Designing a nanobody against a chemoreceptor zinc-binding domain

The starting design is a nanobody that rests all three of its binding loops, CDR1, CDR2 and CDR3, on a mostly helical surface of its target, a chemoreceptor zinc-binding domain-containing protein from Gammaproteobacteria. Every structure and binding outcome here is computed, with no measurement behind it.

Target sequence: MANKAFFMLRLNDHIQYLRKMDAALKSESDFLGSTHQDCKLGKWIYGEALDEIAALQDYAKAKAIYDSMLGPHEQFHAAGHKALECKKVGNEAGAQAAMTEMHILSNTLTTKLLELDKLS

Starting nanobody: QVQLQESGGGLVQPGGSLRLSCAASGFTLRDYLSYWVRQAPEKGLEWVSTIGRNKNKTYYKDSVKGRFTVSRDNAKNTLYLQMNSLKPEDAAQYYCAADGVSGSRAKTYRGQGTQVTVSS

The predicted pose of the binder on its target:
């Protein structure tokens, strides 16, 4: 069997980060987040991802999906950090707005990873 | 200044050979997926061959397999396409290109092209 399920491993890495961030935002952990380059998904995006999609039959479509992930992924991390900062200073309206944005961006990333998996 | 410059095109008889070169300046070619595309008159761009960043894996369009060889010389920062057993349908403007990321943004570089003409 080929290793065609490795994009699903990337989705799992993202979901684990989201779960840790959600727990931190509920004051259920001390997780402080990471930069978009330092999380497991980010290490893949800025590491092996381009080489993995180069092997796909429809590289042009895979590259377009890959490119479209870069902004939302960085924005997802920024929204999470903004939510943590808002909660730290007691800005509950700001925290809720940032958490909403974070979850919207997470859904976007999930969709794009599933699209890449379908091309594998 | 970032640049890809192709050379080595020309007129060749059917069955002949040409070696295309693509010199990169302003960035390190090895850090990018490097590839060749071509465009014949009245046709769209057609992918020809790719060489990966890691392990130097190579990929070819079916119609050129066994006849074309892509390679990269990291010391010269140059991509090559060795074209053997050339056919009239290989006549085209050939472009080198490189895909990667810099500063969390997608980067794509493409040269101005070199003409390959195959005629009896």
């Amino acid at each position: 069997m080929a290793n065609k399920a490795f994009f699903m491993l990337r989705l799992n890495d993202h979901i684990q980060y989201l779960r840790k961030m959600d727990a931190a935002l509920k004051s259920e952990s001390d997780f402080l987040g990471s930069t978009h380059q330092d999380c497991k998904l980010g290490k893949w995006i800025y590491g092996e991802a381009l080489d993995e999609i180069a092997a796909l039959q429809d590289y042009a479509k895979a590259k377009a999906i890959y490119d479209s992930m870069l902004g939302p992924h960085e924005q997802f991390h920024a929204a999470g950090h903004k939510a943590l900062e808002c909660k730290k200073v007691g800005n509950e309206a700001g925290a809720q707005a940032a958490m909403t944005e974070m979850h919207i961006l997470s859904n976007t990333l999930t969709t794009k990873l599933l699209e890449l998996d379908k091309l594998s | 200044q970032v640049q890809l410059q192709e050379s080595g095109g020309g007129l060749v008889q059917p069955g002949g050979s040409l070696r295309l070169s693509c010199a990169a300046s302003g960035f390190t070619l090895r850090d990018y997926l490097s590839y060749w595309v071509r465009q014949a008159p009245e046709k769209g761009l057609e992918w020809v061959s790719t060489i990966g960043r890691n392990k130097n894996k190579t990929y070819y369009k079916d119609s050129v397999k066994g006849r074309f060889t892509v390679s990269r010389d990291n010391a010269k920062n140059t991509l090559y396409l060795q074209m053997n057993s050339l056919k009239p349908e290989d006549a085209a403007q050939y472009y080198c290109a490189a895909d990667g990321v810099s500063g969390s943004r997608a980067k794509t570089y493409r040269g101005q092209g070199t003409q390959v003409t195959v005629s009896s």

Residues are numbered sequentially along each chain, not by an antibody scheme. In CDR1, Leu33 lies against the target's Ala54 and Tyr59. In CDR2, Arg53 pairs with the target's Asp51, while the binder's own Tyr59 covers target Ala54 and Ala55. In CDR3, Asp99 and Ser104 make hydrogen bonds, Val101 meets the target's Tyr46, Tyr66 and Leu70, and Arg105 forms a salt bridge with target Glu74. Each round changes the best nanobody so far, called the reference, and is compared with it.

What happens with phenylalanine in place of Asn54, a CDR2 residue with no lasting hold on the target? The variant is predicted to bind more tightly and becomes the reference. The new ring lies against the target's Glu48 and Asp51. Even acidic residues have carbon atoms to pack against, and covering these probably extends the interface.

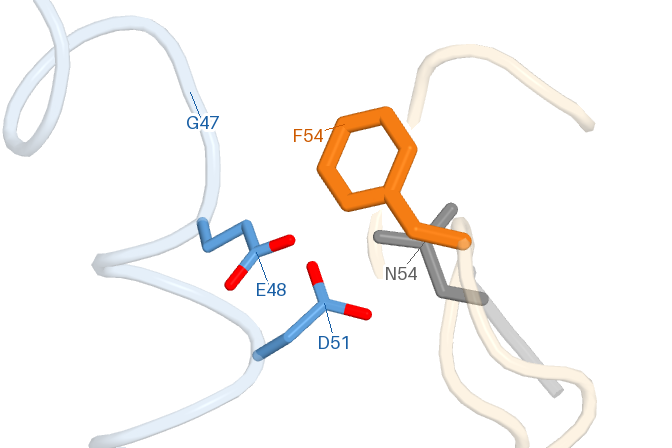
Phenylalanine in place of Asn54 near target Gly47, Glu48 and Asp51, with the old side chain gray, the new one orange and target residues blue. These views use one predicted model apiece and draw its polar contacts as dashes; the discussion ignores those that don't recur across predictions.

How does the design fare with arginine in place of Leu33, which touches target Ala54 and Tyr59? This is predicted to impair binding greatly, so leucine stays. No reliable bound arrangement emerges, but a long, charged side chain plausibly suits this small nonpolar patch poorly.

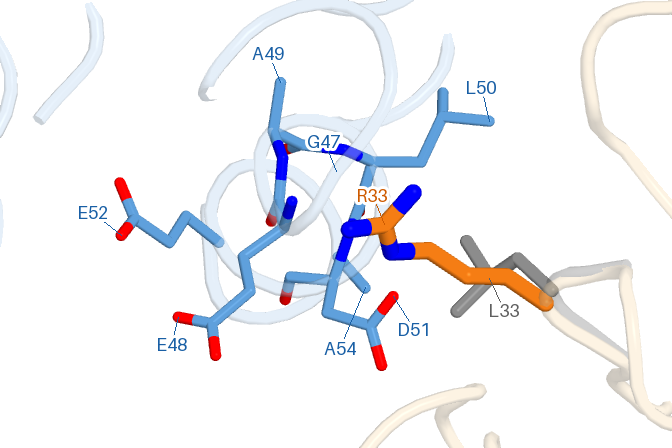
Arginine in place of Leu33, overlaid on the earlier pose, with target Leu50, Asp51 and Ala54.

What follows from tryptophan in place of Asp99 and leucine in place of Ser104, both in CDR3? The aspartate hydrogen-bonds to target Tyr59 and touches Lys63, while the serine hydrogen-bonds to target His36 and touches Tyr46. The variant is predicted to bind far more weakly and is dropped. Its placement is uncertain. Both changes remove hydrogen-bonding oxygens and add bulk, and either could be responsible.

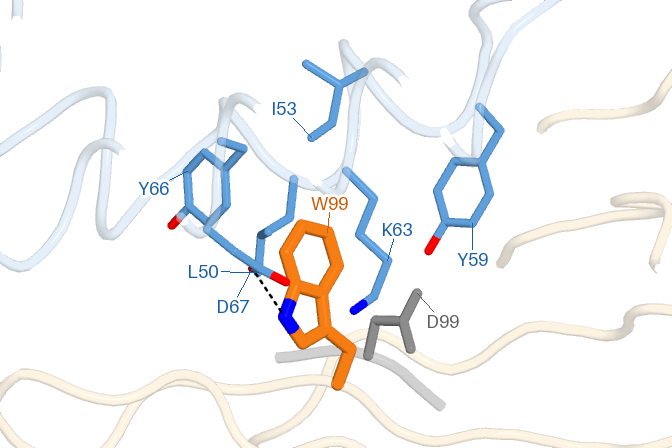
Tryptophan in place of Asp99, with target Tyr59, Lys63, Tyr66 and Asp67.

What about asparagine in place of Phe54, which touches target Glu48 and Asp51, with tryptophan in place of Val101, which touches target Tyr46 and Tyr66? The pair is predicted to impair binding severely, and the reference stands. Asn54 makes no lasting contact, while Trp101 keeps valine's partners and also reaches target Ile45 and Leu50. Elsewhere in the binder, Trp47 and Asp99 gain interactions, but Ser104 loses its hold and Arg53 loses its backbone hydrogen bond to target Asp51. Undoing the earlier gain probably explains part of the loss, and the bulky tryptophan may also unsettle the loops.

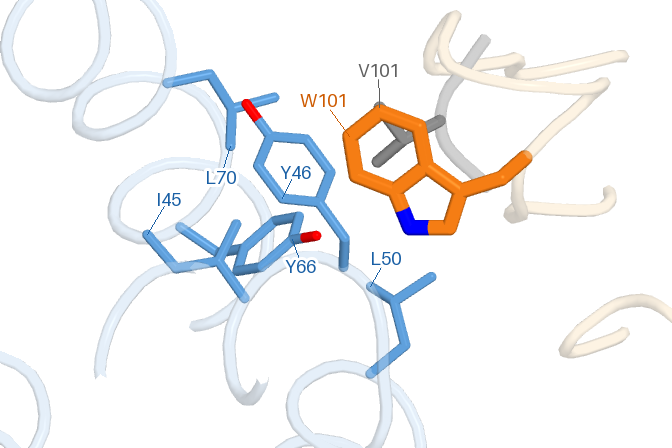
Tryptophan in place of Val101, with target Ile45, Tyr46, Leu50, Tyr66 and Leu70.

What is the effect of valine in place of Leu33 together with leucine in place of Arg53? Leu33 rests on target Ala54 and Tyr59. Arg53 hydrogen-bonds to the backbone of target Gly47, lies along Leu50 and Asp51, and holds Asp51 through both a salt bridge and a backbone hydrogen bond. The variant is predicted to bind much more weakly, and neither change is kept. It has no dependable position on the target. Leucine cannot form the salt bridge and valine shortens the reach of position 33, so both may contribute.

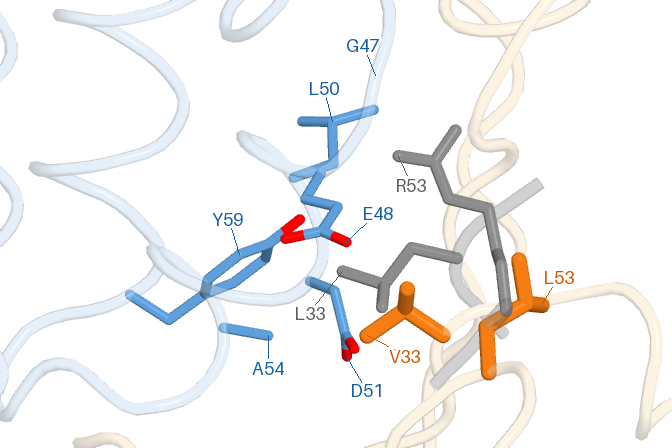
Leucine in place of Arg53 and valine in place of Leu33, with target Gly47, Asp51, Ala54 and Tyr59.

What comes of tryptophan in place of Tyr35, which meets target Tyr59 from CDR1, and histidine in place of Ala106, which meets target Asp67 from CDR3? This design is predicted to bind more weakly and is set aside. Trp35 touches target Tyr59 and Ala60, and His106 hydrogen-bonds to target Lys63 while touching Tyr66 and Leu70. However, the nanobody shifts: its Trp47 gains packing, while its Arg53 and Phe54 lose contacts with target Asp51 and Glu48, respectively. The loosened CDR2 may outweigh the gains.

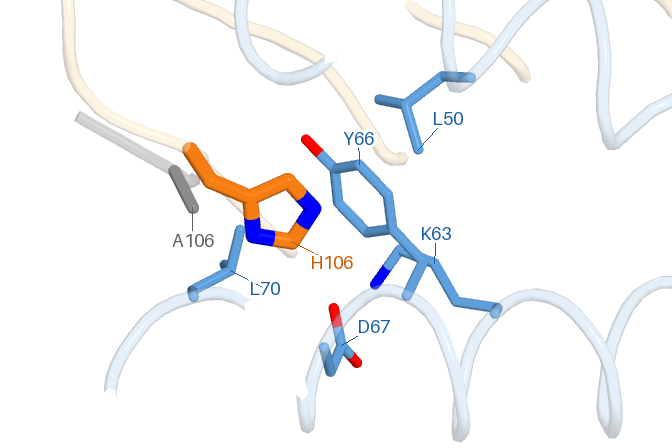
Histidine in place of Ala106, with the earlier binder overlaid on the new pose, near target Lys63, Tyr66, Asp67 and Leu70.

How does the design respond to leucine in place of Gly52 and arginine in place of Lys55, both in CDR2? The glycine only grazes target Asp51, and the lysine has no regular partner on the target. The pair is predicted to improve binding, and both changes enter the reference. Leu52 now rests against target Asp51, while Arg55 remains unengaged. Filling the space left by glycine is a plausible explanation, although neither change is tested alone.

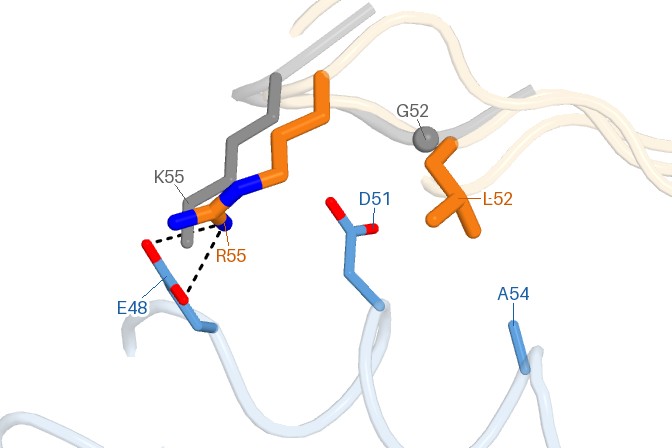
Leucine in place of Gly52 and arginine in place of Lys55, with target Glu48, Asp51 and Ala54.

What if two neighbors trade side chains, with arginine in place of Leu52 and leucine in place of Arg53? Both old residues touch target Asp51, and Arg53 also supplies the salt bridge and the hydrogen bonds to target Gly47 and Asp51. The swap is predicted to impair binding greatly and is discarded. No trustworthy complex is modelled. The loop's net charge is the same, which suggests that the exact placement of these side chains matters.

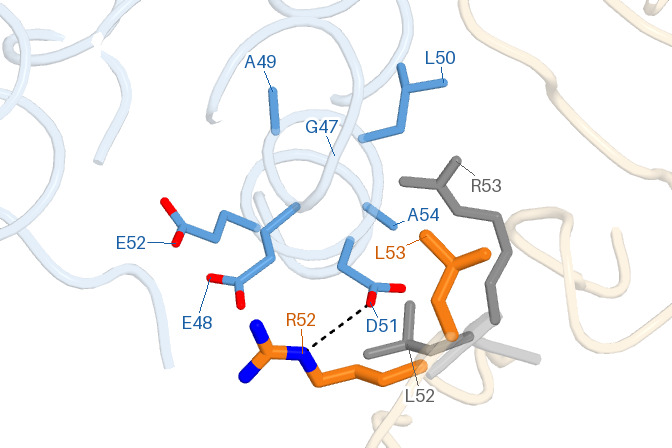
Leucine in place of Arg53 and arginine in place of Leu52, with target Gly47, Glu48 and Asp51.

What results from phenylalanine in place of Leu33 and tryptophan in place of Asp99? The leucine meets target Ala54 and Tyr59, and the aspartate hydrogen-bonds to that same tyrosine and touches target Lys63. This nanobody is predicted to bind far more weakly, leaving the reference as it is. Its contacts cannot be assigned reliably. Two large aromatic groups may crowd target Tyr59, and the loss of aspartate's hydrogen bond could add to the cost.

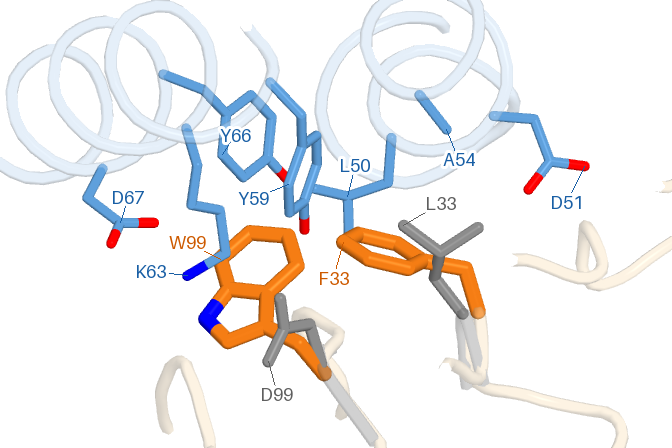
Phenylalanine in place of Leu33 and tryptophan in place of Asp99, overlaid on the earlier pose, with target Ala54, Tyr59 and Lys63.

What happens with phenylalanine in place of Leu52, which lies against target Asp51? The change is predicted to impair binding severely, so Leu52 remains. The ring touches target Asp51, Ala54 and Ala55, and the binder's Arg53 picks up a contact with target Leu50. These added contacts do not explain the result.

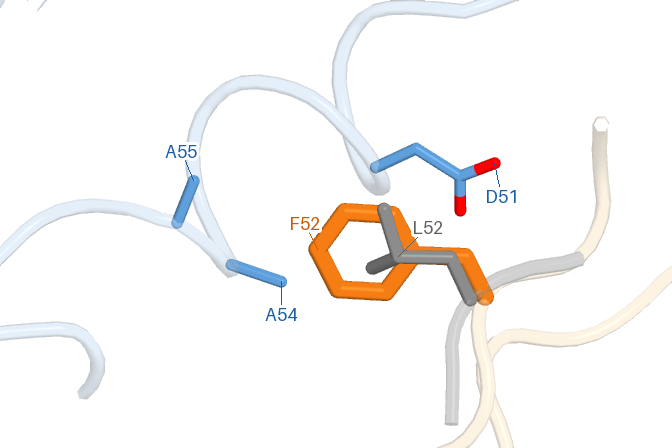
Phenylalanine in place of Leu52, with target Asp51, Ala54 and Ala55.

How do phenylalanine in place of Leu33 and serine in place of Thr50 fare together? Leu33 sits on target Ala54 and Tyr59, while Thr50, in CDR2, just brushes that alanine. The variant is predicted to bind much more weakly and is not kept. Where it sits is unclear. A poor fit for the ring at position 33 seems plausible, but a cost from the serine cannot be excluded.

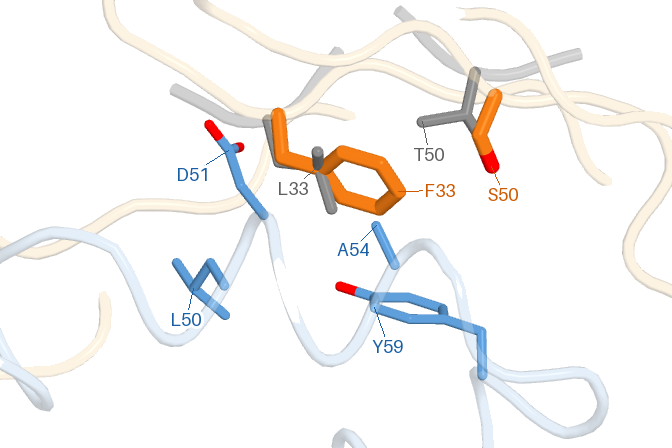
Phenylalanine in place of Leu33 and serine in place of Thr50, with target Asp51, Ala54 and Tyr59.

What about tyrosine in place of Leu33 alone, at the same contact with target Ala54 and Tyr59? It is predicted to impair binding greatly, and leucine is retained. The model offers no convincing bound arrangement. Here the loss belongs to a single change, and together with the arginine result it suggests that this site has little room for anything larger than leucine.

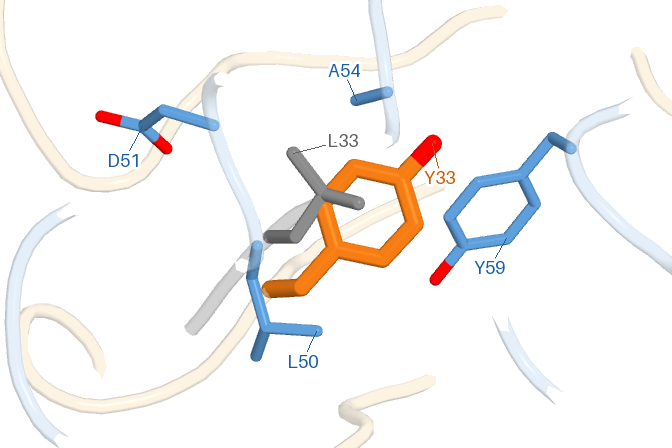
Tyrosine in place of Leu33, with target Leu50, Asp51, Ala54 and Tyr59.

What follows from isoleucine in place of Leu33, which touches target Ala54 and Tyr59, and leucine in place of Arg53, which bonds to target Gly47 and Asp51? The design is predicted to bind far more weakly and is dropped. Its position on the target is unresolved. Isoleucine matches leucine in size, so the missing arginine is a natural suspect, although the different branching at position 33 could also matter.

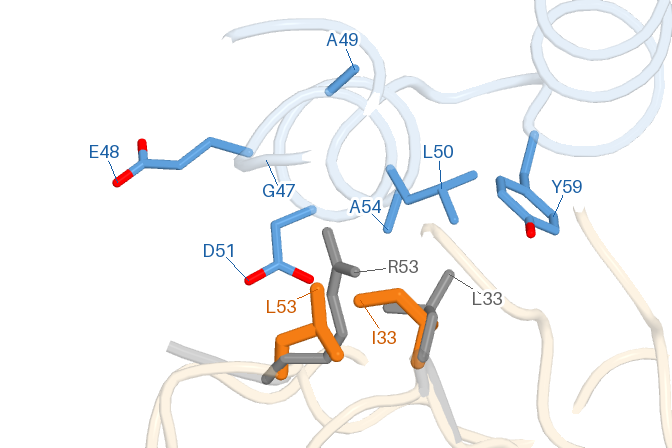
Leucine in place of Arg53 and isoleucine in place of Leu33, overlaid on the earlier pose, with target Gly47, Asp51, Ala54 and Tyr59.

What is the effect of leucine in place of Gly100 and glutamine in place of Thr108? These CDR3 residues make only glancing contact, with target Leu50 and Lys63 respectively. Together the changes are predicted to impair binding severely, and the reference stands. There is no dependable complex to inspect. Glycine may allow a loop shape or close approach that leucine cannot, but the two effects are not separated.

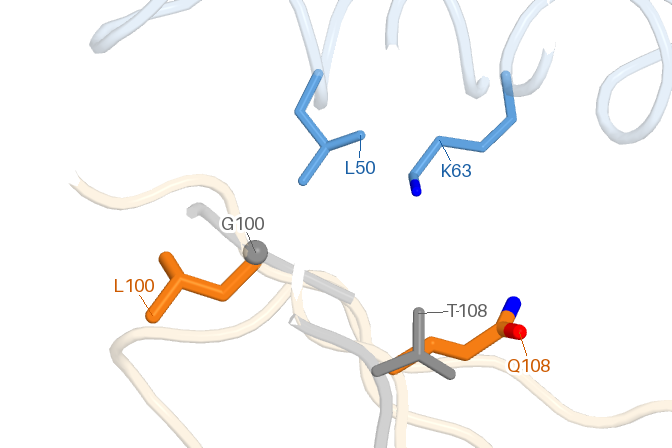
Leucine in place of Gly100 and glutamine in place of Thr108, with target Leu50 and Lys63.

How does the nanobody do with methionine in place of Arg53, which hydrogen-bonds to target Gly47 and pairs with Asp51? It is predicted to bind more weakly, so arginine stays. Methionine lies against target Leu50 and Asp51 and keeps the backbone hydrogen bond to Asp51, but the salt bridge and the bond to Gly47 disappear. A long, flexible side chain apparently replaces arginine's packing without making up for its charged tip.

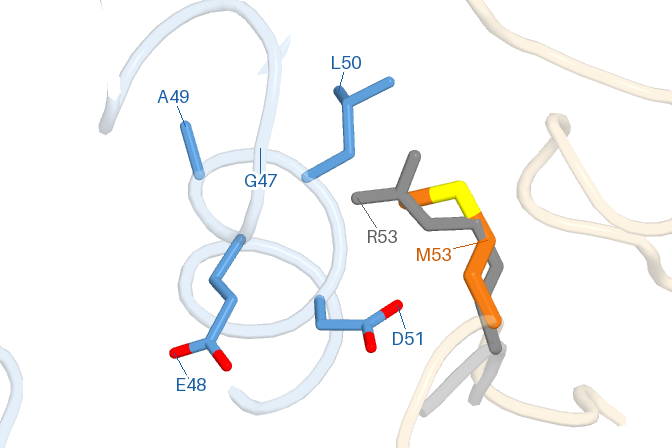
Methionine in place of Arg53, with target Gly47, Leu50 and Asp51.

What comes of leucine in place of the binder's Tyr59, which rests on target Ala55, and aspartate in place of Thr108, which skims target Lys63? The variant is predicted to bind more tightly and becomes the reference. Leu59 keeps the contact with target Ala55, and the binder's Tyr35 gains one with target Tyr59. Asp108 forms a salt bridge with target Lys63, although it also sits near the like-charged Asp67. The attraction may outweigh that repulsion, but the smaller side chain at position 59 could contribute too.

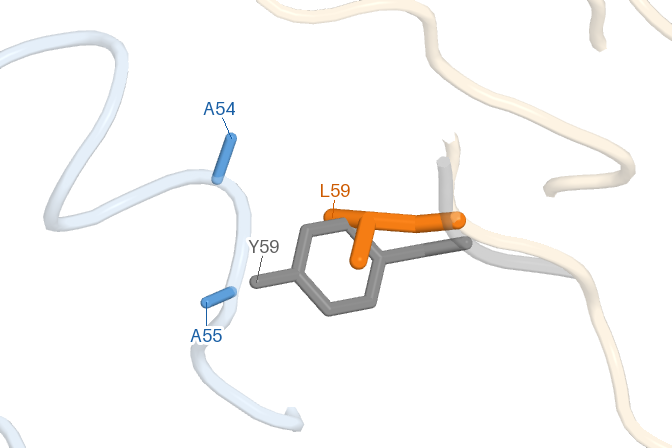
Leucine in place of the binder's Tyr59, with target Ala54 and Ala55.

This last reference is the best design overall. It carries Leu52, Phe54, Arg55, Leu59 and Asp108, and it is predicted to bind far more tightly than the starting nanobody, with a confidently modelled interface.

Final nanobody: QVQLQESGGGLVQPGGSLRLSCAASGFTLRDYLSYWVRQAPEKGLEWVSTILRFRNKTLYKDSVKGRFTVSRDNAKNTLYLQMNSLKPEDAAQYYCAADGVSGSRAKDYRGQGTQVTVSS

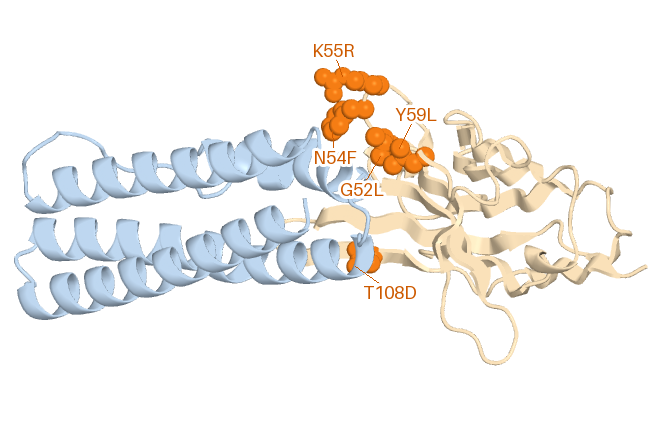
The whole final complex, with the target pale blue, the binder pale orange and the side chains that differ from the start as orange spheres.

The predictions favor a binder that surrounds target Asp51 with CDR2: arginine at 53 for the salt bridge and the hydrogen bond to target Gly47, flanked by leucine at 52 and phenylalanine at 54 for packing. They also favor modest nonpolar side chains nearby, with Leu33 on target Ala54 and Tyr59, Leu59 on target Ala55, and Val101 on target Tyr46, Tyr66 and Leu70. Small polar residues complete the favored CDR3, with Asp99 bonding to target Tyr59, Ser104 to target His36 and Glu74, and Asp108 to target Lys63. The evidence for position 59 and for CDR3 comes only from paired changes, so it is less direct.

The clearest things to avoid, by these predictions, are arginine or tyrosine at binder position 33, phenylalanine at 52, and loss of the charged side chain at 53. Added bulk at 35, 99, 100, 101, 104 or 106 also fares poorly in the combinations tried. A larger side chain can touch more of this target and still leave the design predicted to bind more weakly.